The binder covers a largely hydrophobic patch of helix surface on the DnaB-like helicase N-terminal domain-containing protein of Mesobacillus zeae. Leucines, valines and a phenylalanine make up much of the patch, with an arginine and a loop aspartate supplying charge.

The target sequence: MKMEGQGCAGLSIFYEEGECMENCEGAVLEAEENFVGMLLLFPERVRECIIAADQLVCGKLRRLFEVILSLDEQGIPVDVFSIVSEVGTEKLESIGGIRYMVDIAVKVPFDANFYDCQYIVSDFDWQRRRE

The starting binder, a 118-residue nanobody: QVQLVETGGGLVQAGGSLRLSCATSGFISSLNLLGWYRQAPGKERELVASILLDLDLEYADSVKGRFTISRDNAKNTISLEMNSLKPDDTAVYYCNIIELIGSLELNWGQGTQVTVSS

The two are predicted to dock like this:
């Protein structure tokens, strides 16, 4: 768990000319993992999503988020089992697998903020599209 | 909510063996991921052994061949047999059980200390 010196809110609002903002790929990926991990821990928060799947950089997290949104739209409770059933075992690697899903949920920092993670993802997507 | 109690830790010399046990209570479905984790001072908690769906075993490379995870459904226990212990295995060891149906619930016990002297 990498919580030291990191806060989703701090990175999303603050631009520096230094290496951190221009090389925040690790922080963006961590925000994406925490975001999806929080959805796995608290699936009801799907109603609080303000970002879209195509704003996620990591392909397996984007696909996983797409599956979560699809299950919610169908009225199917979101959990690891329903996700695997929706994706199918032959395409399970496209979302990283069961152990990966559990891992990103386990690693969510205790004080992670759901909106701050989304703001980091959104800010990086904005920067990426501007470049 | 599942309750977990880890036991079996202690002080052992390098090359020795220990058997950790995790007593569980509450209902646990067969659709689960069972895991033993460890955390050394100043390090992150890491998964060292797991059983997926009571069938698929995985081990961290650092413990492969030395540690064996197993489950005794009759006694509602999960065990970690640790052989050829090294000082680098010194850590607090935690068990966990993740139900795959329903919201993930992360309930950590107090853990059990394993100390391996050189």

Residues are numbered sequentially along each chain, not by an antibody scheme. All structures and binding outcomes here were estimated by computation, and none has been measured.

In the starting model, CDR2 gathered around target Arg99, with binder Asp56 and Glu58 forming salt bridges to it. CDR1 touched target Phe81, Arg99 and Val102, while CDR3 ran along target Asp79, Val80 and Phe81 and reached Leu41 and Val106. Each candidate was made from the template, meaning the best design so far, beginning with this one.

## Candidate 1: I51V+D56R+L104K

Binding was modelled for I51V+D56R+L104K, which hurt it badly. In the template, binder Asp56 held target Arg99 through a salt bridge and a backbone hydrogen bond, while binder Ile51 and Leu104 only grazed the target. The candidate could not be placed reliably. An arginine facing an arginine was an obvious suspect, as was a lysine beside hydrophobic surface, but their effects could not be separated.

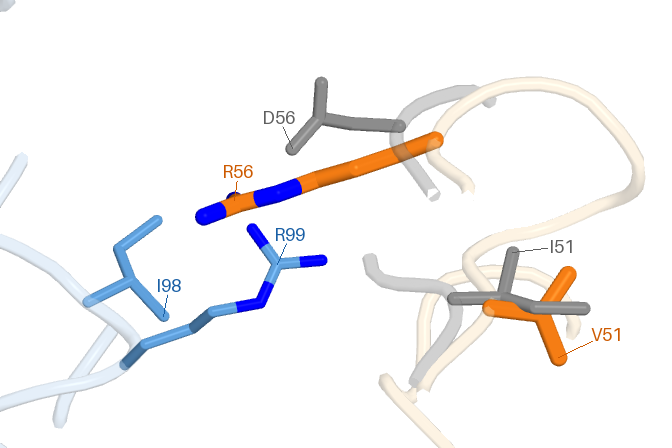
D56R and I51V laid onto the template's pose near target Ile98 and Arg99, with old side chains gray, new ones orange and target residues blue. Throughout, dashed lines are the polar contacts of just the one model drawn; the text goes by what most predictions agree on, which may be fewer bonds.

## Candidate 2: D56Y+L100T+L106Y

For D56Y+L100T+L106Y, the predicted consequence was much worse binding. Besides removing the charge of binder Asp56, the changes put a small polar residue where Leu100 had lain against target Val80 and Ile98, and a bulky ring where Leu106 had met target Leu41 and Val106. No dependable arrangement emerged to show which mattered most.

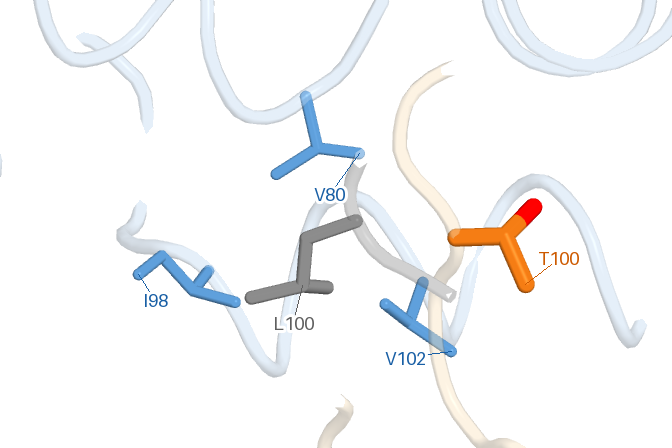
L100T laid onto the template's pose, with target Val80, Ile98 and Val102.

## Candidate 3: D56I+I101L+L106Y

With D56I+I101L+L106Y introduced, predicted affinity fell steeply. Binder Ile101 had rested on target Phe81, but the new contacts were too uncertain to read. This candidate shared both the loss of binder Asp56 and the tyrosine at 106 with the previous one, so it said little about leucine at 101.

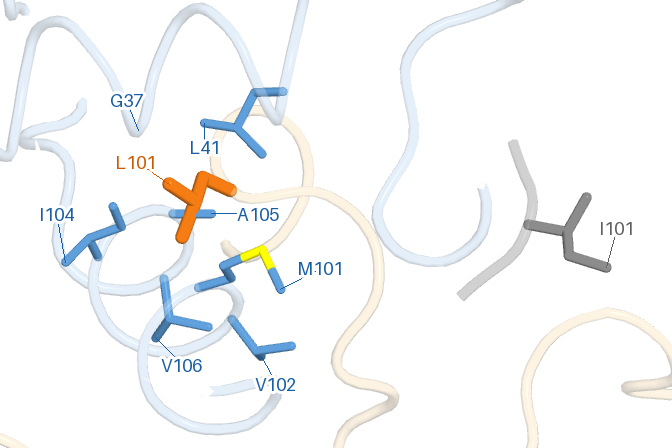
I101L laid onto the template's pose, with target residues including Leu41, Val102, Ala105 and Val106.

## Candidate 4: S103Y

The change modelled next was S103Y, and it appeared to leave binding about the same. Binder Ser103 had only brushed target Leu41 and Pro43, whereas the tyrosine settled against Pro43. Aromatic rings often pair well with proline, but this contact brought no clear benefit, and the change was not kept.

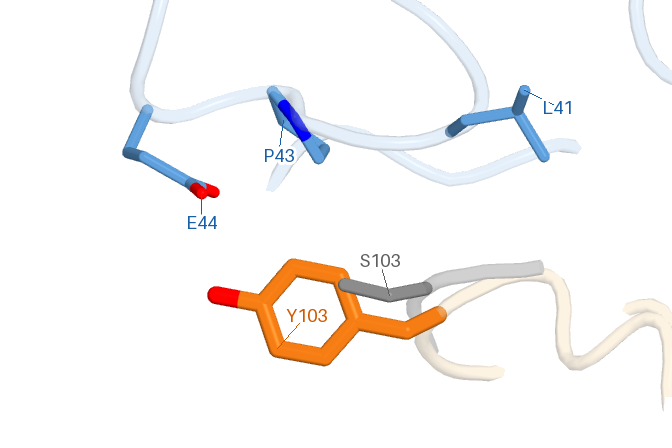
S103Y beside target Leu41, Pro43 and Glu44.

## Candidate 5: D56Y

In the modelled complex, the D56Y variant bound far less favorably than the template. Tyrosine could not replace the aspartate's salt bridge to target Arg99, and the binder no longer had a well-defined position. This single change suggested that losing Asp56 could have been enough to undo the earlier combinations.

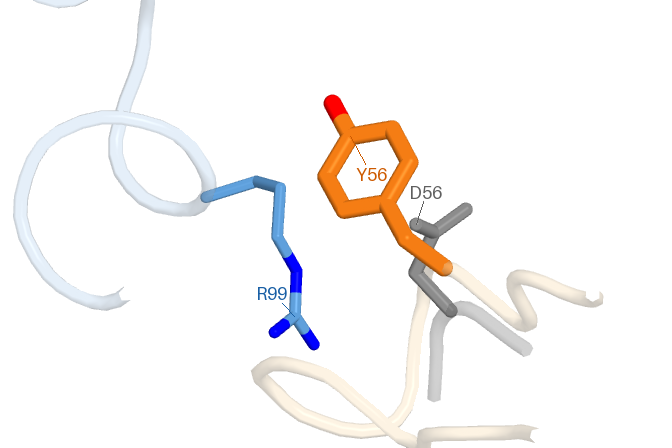
D56Y with target Arg99.

## Candidate 6: I101S

Given I101S, binding was expected to diminish. Binder Ile101 had packed against the ring of target Phe81, while serine made only glancing contact with it and with Asp79. The likely cost was the hydrophobic cover that a small hydroxyl side chain cannot give an aromatic ring.

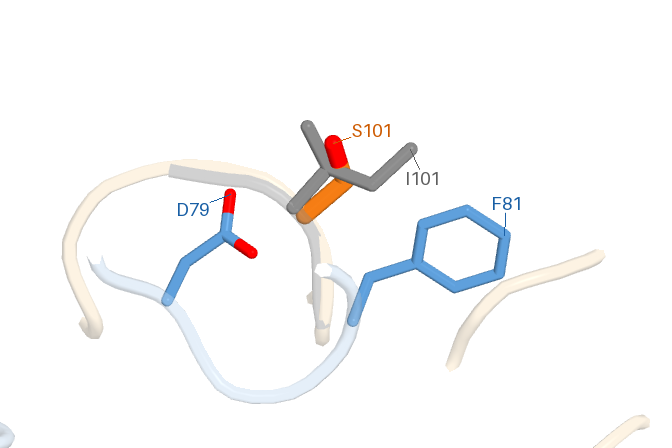
I101S beside target Asp79 and Phe81.

## Candidate 7: I98V+I101P+L106V

Binding was computed for I98V+I101P+L106V, which weakened it greatly. In the template, binder Ile98 met target Val102, Ile101 met target Phe81, and Leu106 met target Leu41 and Val106. The candidate gave no trustworthy complex. Trimming these side chains together may have removed too much packing, or proline may have distorted CDR3.

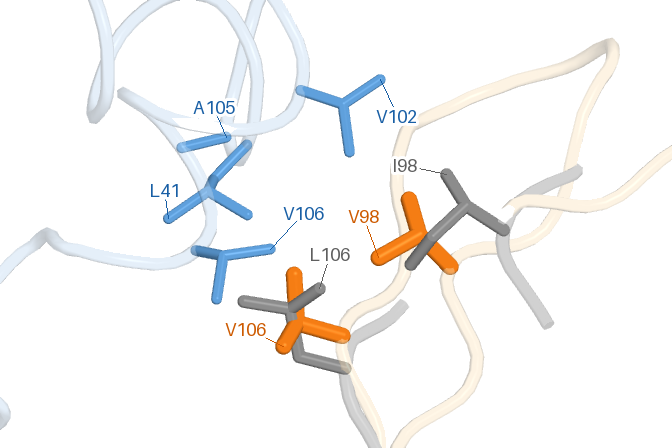
L106V and I98V with target Leu41, Val102, Ala105 and Val106.

## Candidate 8: E58S+S103P+L106I

For E58S+S103P+L106I, the prediction was that binding improved. Binder Ser58 gave up the glutamate's salt bridge but stayed against target Arg99. Pro103 made firmer contact with target Pro43 than serine had, and Ile106 added target Ala105 to Leu41 and Val106. The unchanged binder Leu104 also gained a main-chain hydrogen bond with target Leu40.

Proline may have steadied the loop in a shape that fitted this surface, though no single change could be credited. All three were carried forward as the new template.

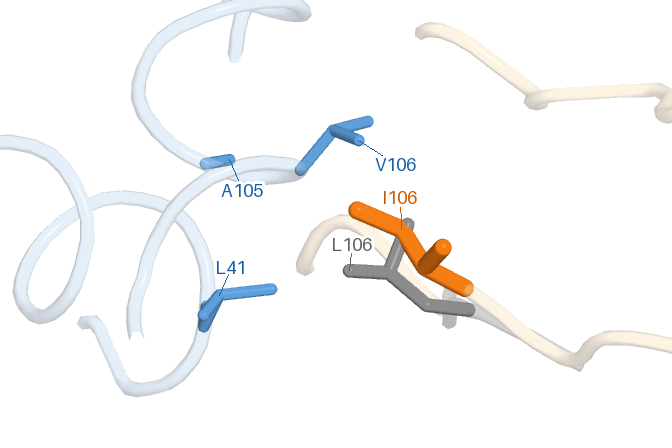
L106I with target Leu41, Ala105 and Val106.

## Candidate 9: I98V

With I98V in place, the binder's predicted affinity rose. Valine kept the isoleucine's contact with target Val102, and the differences appeared elsewhere. Binder Leu53 and Leu100 came to lie against target Phe81, while Leu100 lost its main-chain hydrogen bond to that residue.

The smaller side chain perhaps let the loops settle around the ring. Its earlier appearance, alongside I101P+L106V on another template, had evidently been a poor guide to its effect here. This candidate became the template.

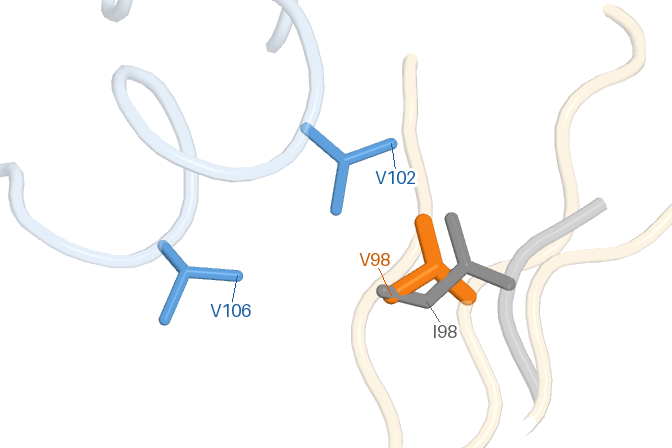
Binder I98V beside target Val102 and Val106.

## Candidate 10: D56Y

D56Y was modelled on the updated template, and it appeared to impair binding severely. Where the aspartate had paired with target Arg99, tyrosine found no lasting contact. Binder Leu33 also came away from Arg99, and Leu53 from target Phe81. The changes adopted elsewhere had apparently not made this charge pair dispensable.

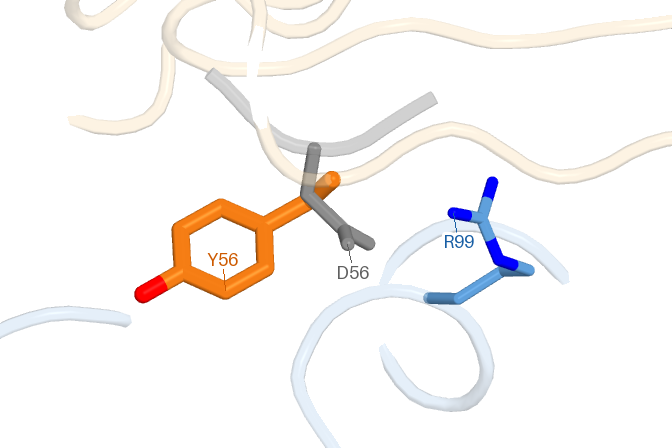
D56Y shown with target Arg99.

## Candidate 11: L31Y+D56S+P103I

In the calculations, the L31Y+D56S+P103I variant bound much less favorably than the template. Binder Leu31, Asp56 and Pro103 had engaged target Phe81, Arg99 and Pro43 respectively, and their replacements could not be located with confidence. Losing the aspartate was a plausible cause, leaving the other changes unresolved.

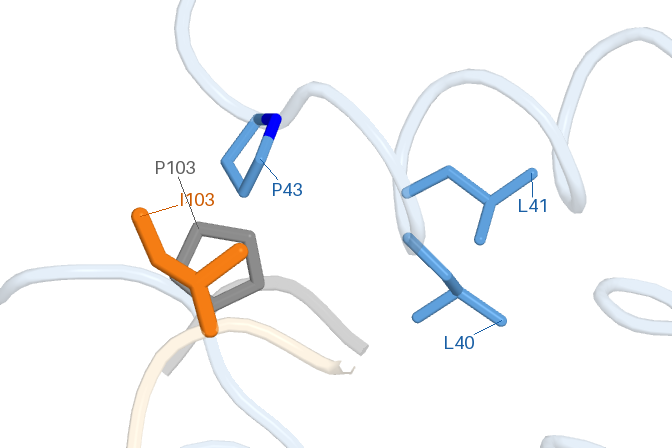
P103I with target Leu40, Leu41 and Pro43.

## Candidate 12: S58A+G102R+L104F

Given S58A+G102R+L104F, the expectation was sharply diminished binding. Binder Ala58 still touched target Arg99. Arg102 lay against target Pro43 and Asp79 and bonded to the backbone of Val78, but lacked the glycine's backbone hydrogen bond to Asp79. Phe104 reached target Leu41, Val80, Val102 and Ala105 while losing the main-chain bond to Leu40.

Binder Leu53, Pro103 and Ile106 also lost their contacts with target Phe81, Pro43 and Leu41 respectively, suggesting that the added bulk displaced the loops.

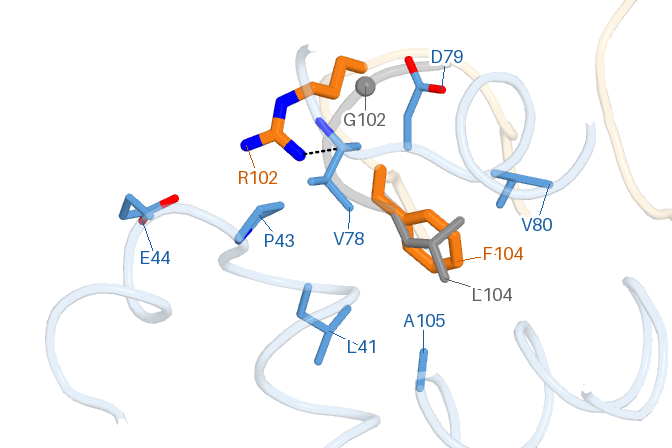
L104F and G102R among target Leu41, Pro43, Val78, Asp79, Val80 and Ala105.

## Candidate 13: L52V+I101V+L104I

Binding was estimated for L52V+I101V+L104I, which was predicted to hurt it considerably. Binder Val52 and Val101 kept their respective partners, target Ile98 and Phe81. Ile104 retained the bond to target Leu40 and the contact with Val80, but its other packing moved from Leu40 to Leu41, Val102 and Ala105.

Binder Leu53 and Leu100 stopped packing against target Phe81, and Ile106 left target Ala105. Leu100 gained main-chain bonds to target Val80 and Phe81, which apparently did not compensate.

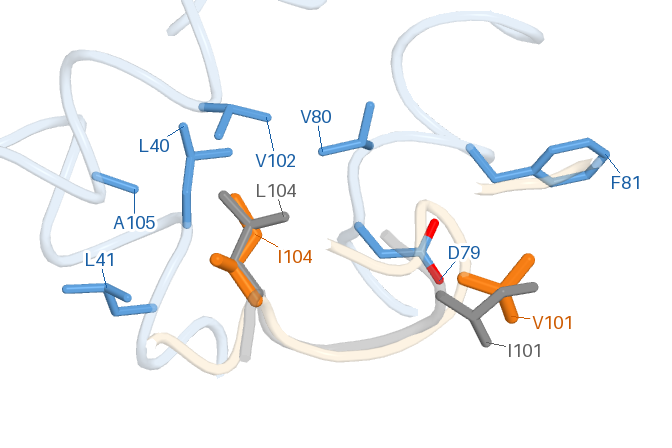
L104I and I101V with target Leu40, Leu41, Val80, Phe81, Val102 and Ala105.

## Candidate 14: L52Y+G102W+P103T

For L52Y+G102W+P103T, the computed result was far poorer binding. Binder Leu52 had met target Ile98, Gly102 had bonded to target Asp79, and Pro103 had rested on target Pro43. No convincing placement survived. Glycine and proline strongly influence backbone shape, so replacing both may have reshaped CDR3, although the tyrosine could also have been responsible.

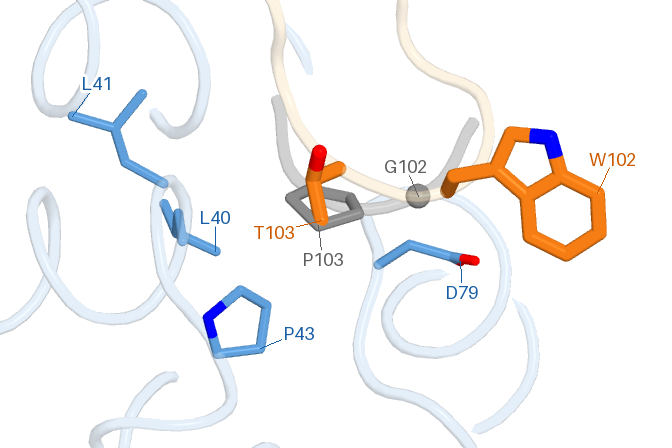
P103T and G102W with target Leu40, Leu41, Pro43 and Asp79.

## Candidate 15: L52I

With L52I introduced, modelled affinity dropped markedly. Binder Ile52 kept the contact with target Ile98 and added Arg99, so local contacts did not explain the loss. Farther away, binder Leu53 and Leu100 lost their packing against target Phe81, though Leu100 regained its main-chain bond there, and Ile106 left target Leu41. Branching closer to the backbone may have shifted how the binder sat.

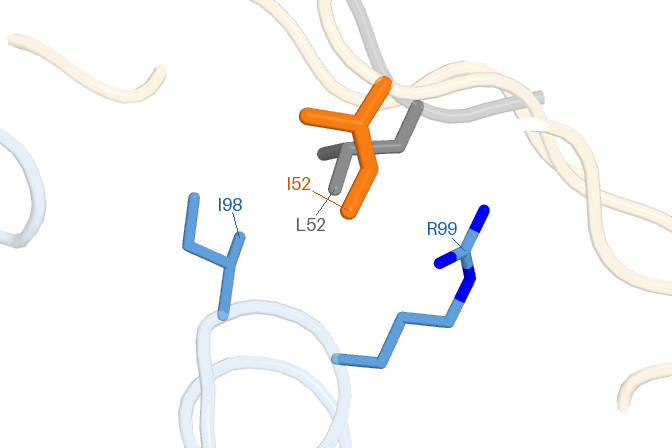
L52I beside target Ile98 and Arg99.

## Candidate 16: I51M

The change modelled here was I51M, and it appeared to impair binding. Both isoleucine and methionine scarcely reached target Arg99, so the effect was probably indirect, perhaps through the support of CDR2. Binder Leu104 lost its bond to target Leu40, Leu53 left target Phe81, and Leu100 exchanged packing against that residue for a main-chain bond.

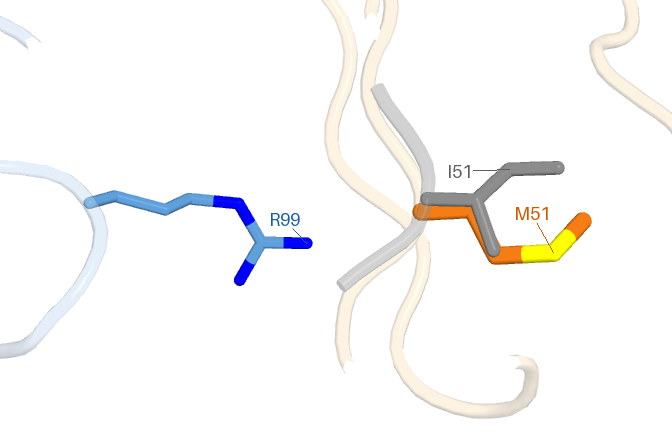
I51M with target Arg99.

## Candidate 17: D56F+G102A+L104F

In the predicted complex, the D56F+G102A+L104F variant bound far less favorably than the template. Binder Phe56 found no stable partner in place of target Arg99, and binder Leu52, Leu53 and Ser58 lost their contacts too. Ala102 kept the backbone bond to target Asp79 and packed against it. Phe104 added target Val102 and Ala105 but lost the bond to Leu40, while binder Leu100 gained main-chain bonds to target Val80 and Phe81. The loosening of CDR2 seemed the likeliest cause.

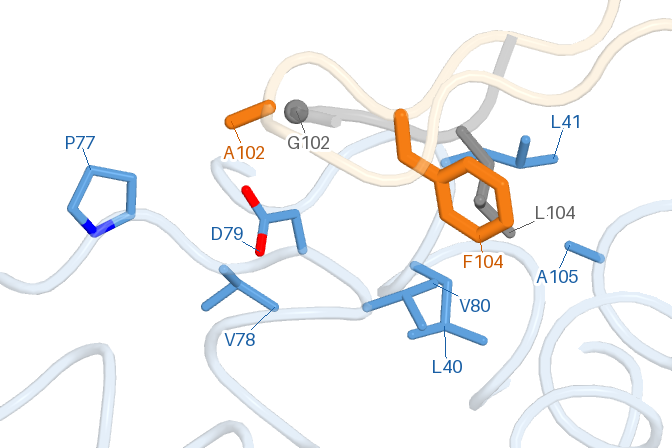
L104F and G102A among target Leu40, Leu41, Asp79, Val80 and Ala105.

## Candidate 18: L33F+I101H+L104Q

Given L33F+I101H+L104Q, much weaker binding was expected. Binder Phe33 kept target Arg99 and Val102, and His101 stayed on target Phe81 while adding a hydrogen bond to Asp79. Gln104 touched target Leu41 but gave up Leu40 and Val80. Binder Pro103 left target Pro43, and Leu53 and Leu100 no longer packed against target Phe81, although Leu100 gained main-chain bonds to it and Val80. A polar amide probably suited this hydrophobic spot poorly, but it was not tested alone.

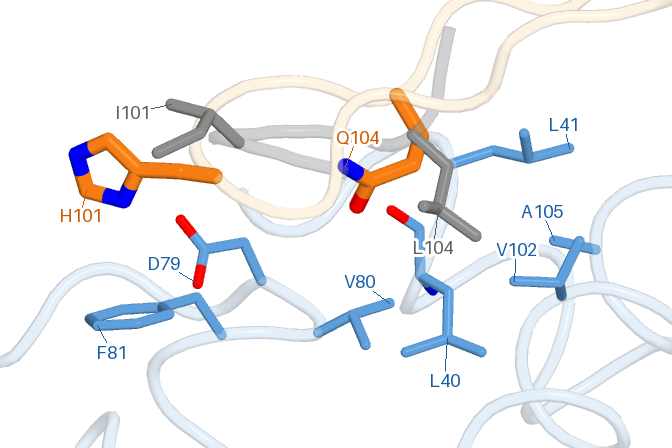
L104Q and I101H with target Leu40, Leu41, Asp79, Val80 and Phe81.

## What the target wants

The best design was candidate 9, carrying E58S+I98V+S103P+L106I and predicted to bind far better than the start, with a confidently modelled interface.

Its sequence: QVQLVETGGGLVQAGGSLRLSCATSGFISSLNLLGWYRQAPGKERELVASILLDLDLSYADSVKGRFTISRDNAKNTISLEMNSLKPDDTAVYYCNIVELIGPLEINWGQGTQVTVSS

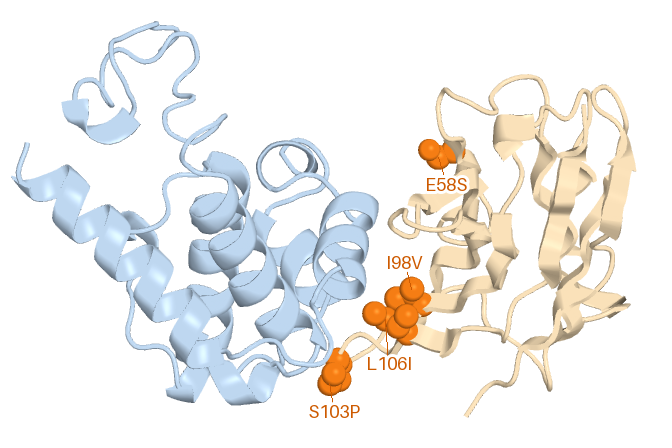
The whole final complex, with the target pale blue, the binder pale orange and the side chains that differ from the start as orange spheres.

The predictions favored an aspartate at binder position 56 to pair with target Arg99, supported by a hydrogen bond from binder Ser50. Every candidate lacking Asp56 fared much worse, whereas the salt bridge from position 58 could be given up, at least alongside other changes.

Elsewhere they favored closely fitted aliphatic side chains. Binder Leu31, Leu53, Leu100 and Ile101 surrounded target Phe81, binder Leu52 met target Ile98, and binder Leu33 and the compact Val98 covered target Val102. Binder Ile106 spanned target Leu41, Ala105 and Val106, with framework Tyr37 and Trp108 also against Val106. In CDR3, the preferred Gly102, Pro103 and Leu104 combined packing against target Pro43 with backbone hydrogen bonds to target Asp79 and Leu40.

The models argued against serine at binder position 101 and against even the conservative L52I and I51M. Bulky residues at 102 and replacements for Leu104 also looked unfavorable, though only in combinations. Extra contacts or hydrogen bonds did not reliably help: the predictions favored keeping target Arg99 paired and Phe81 well covered.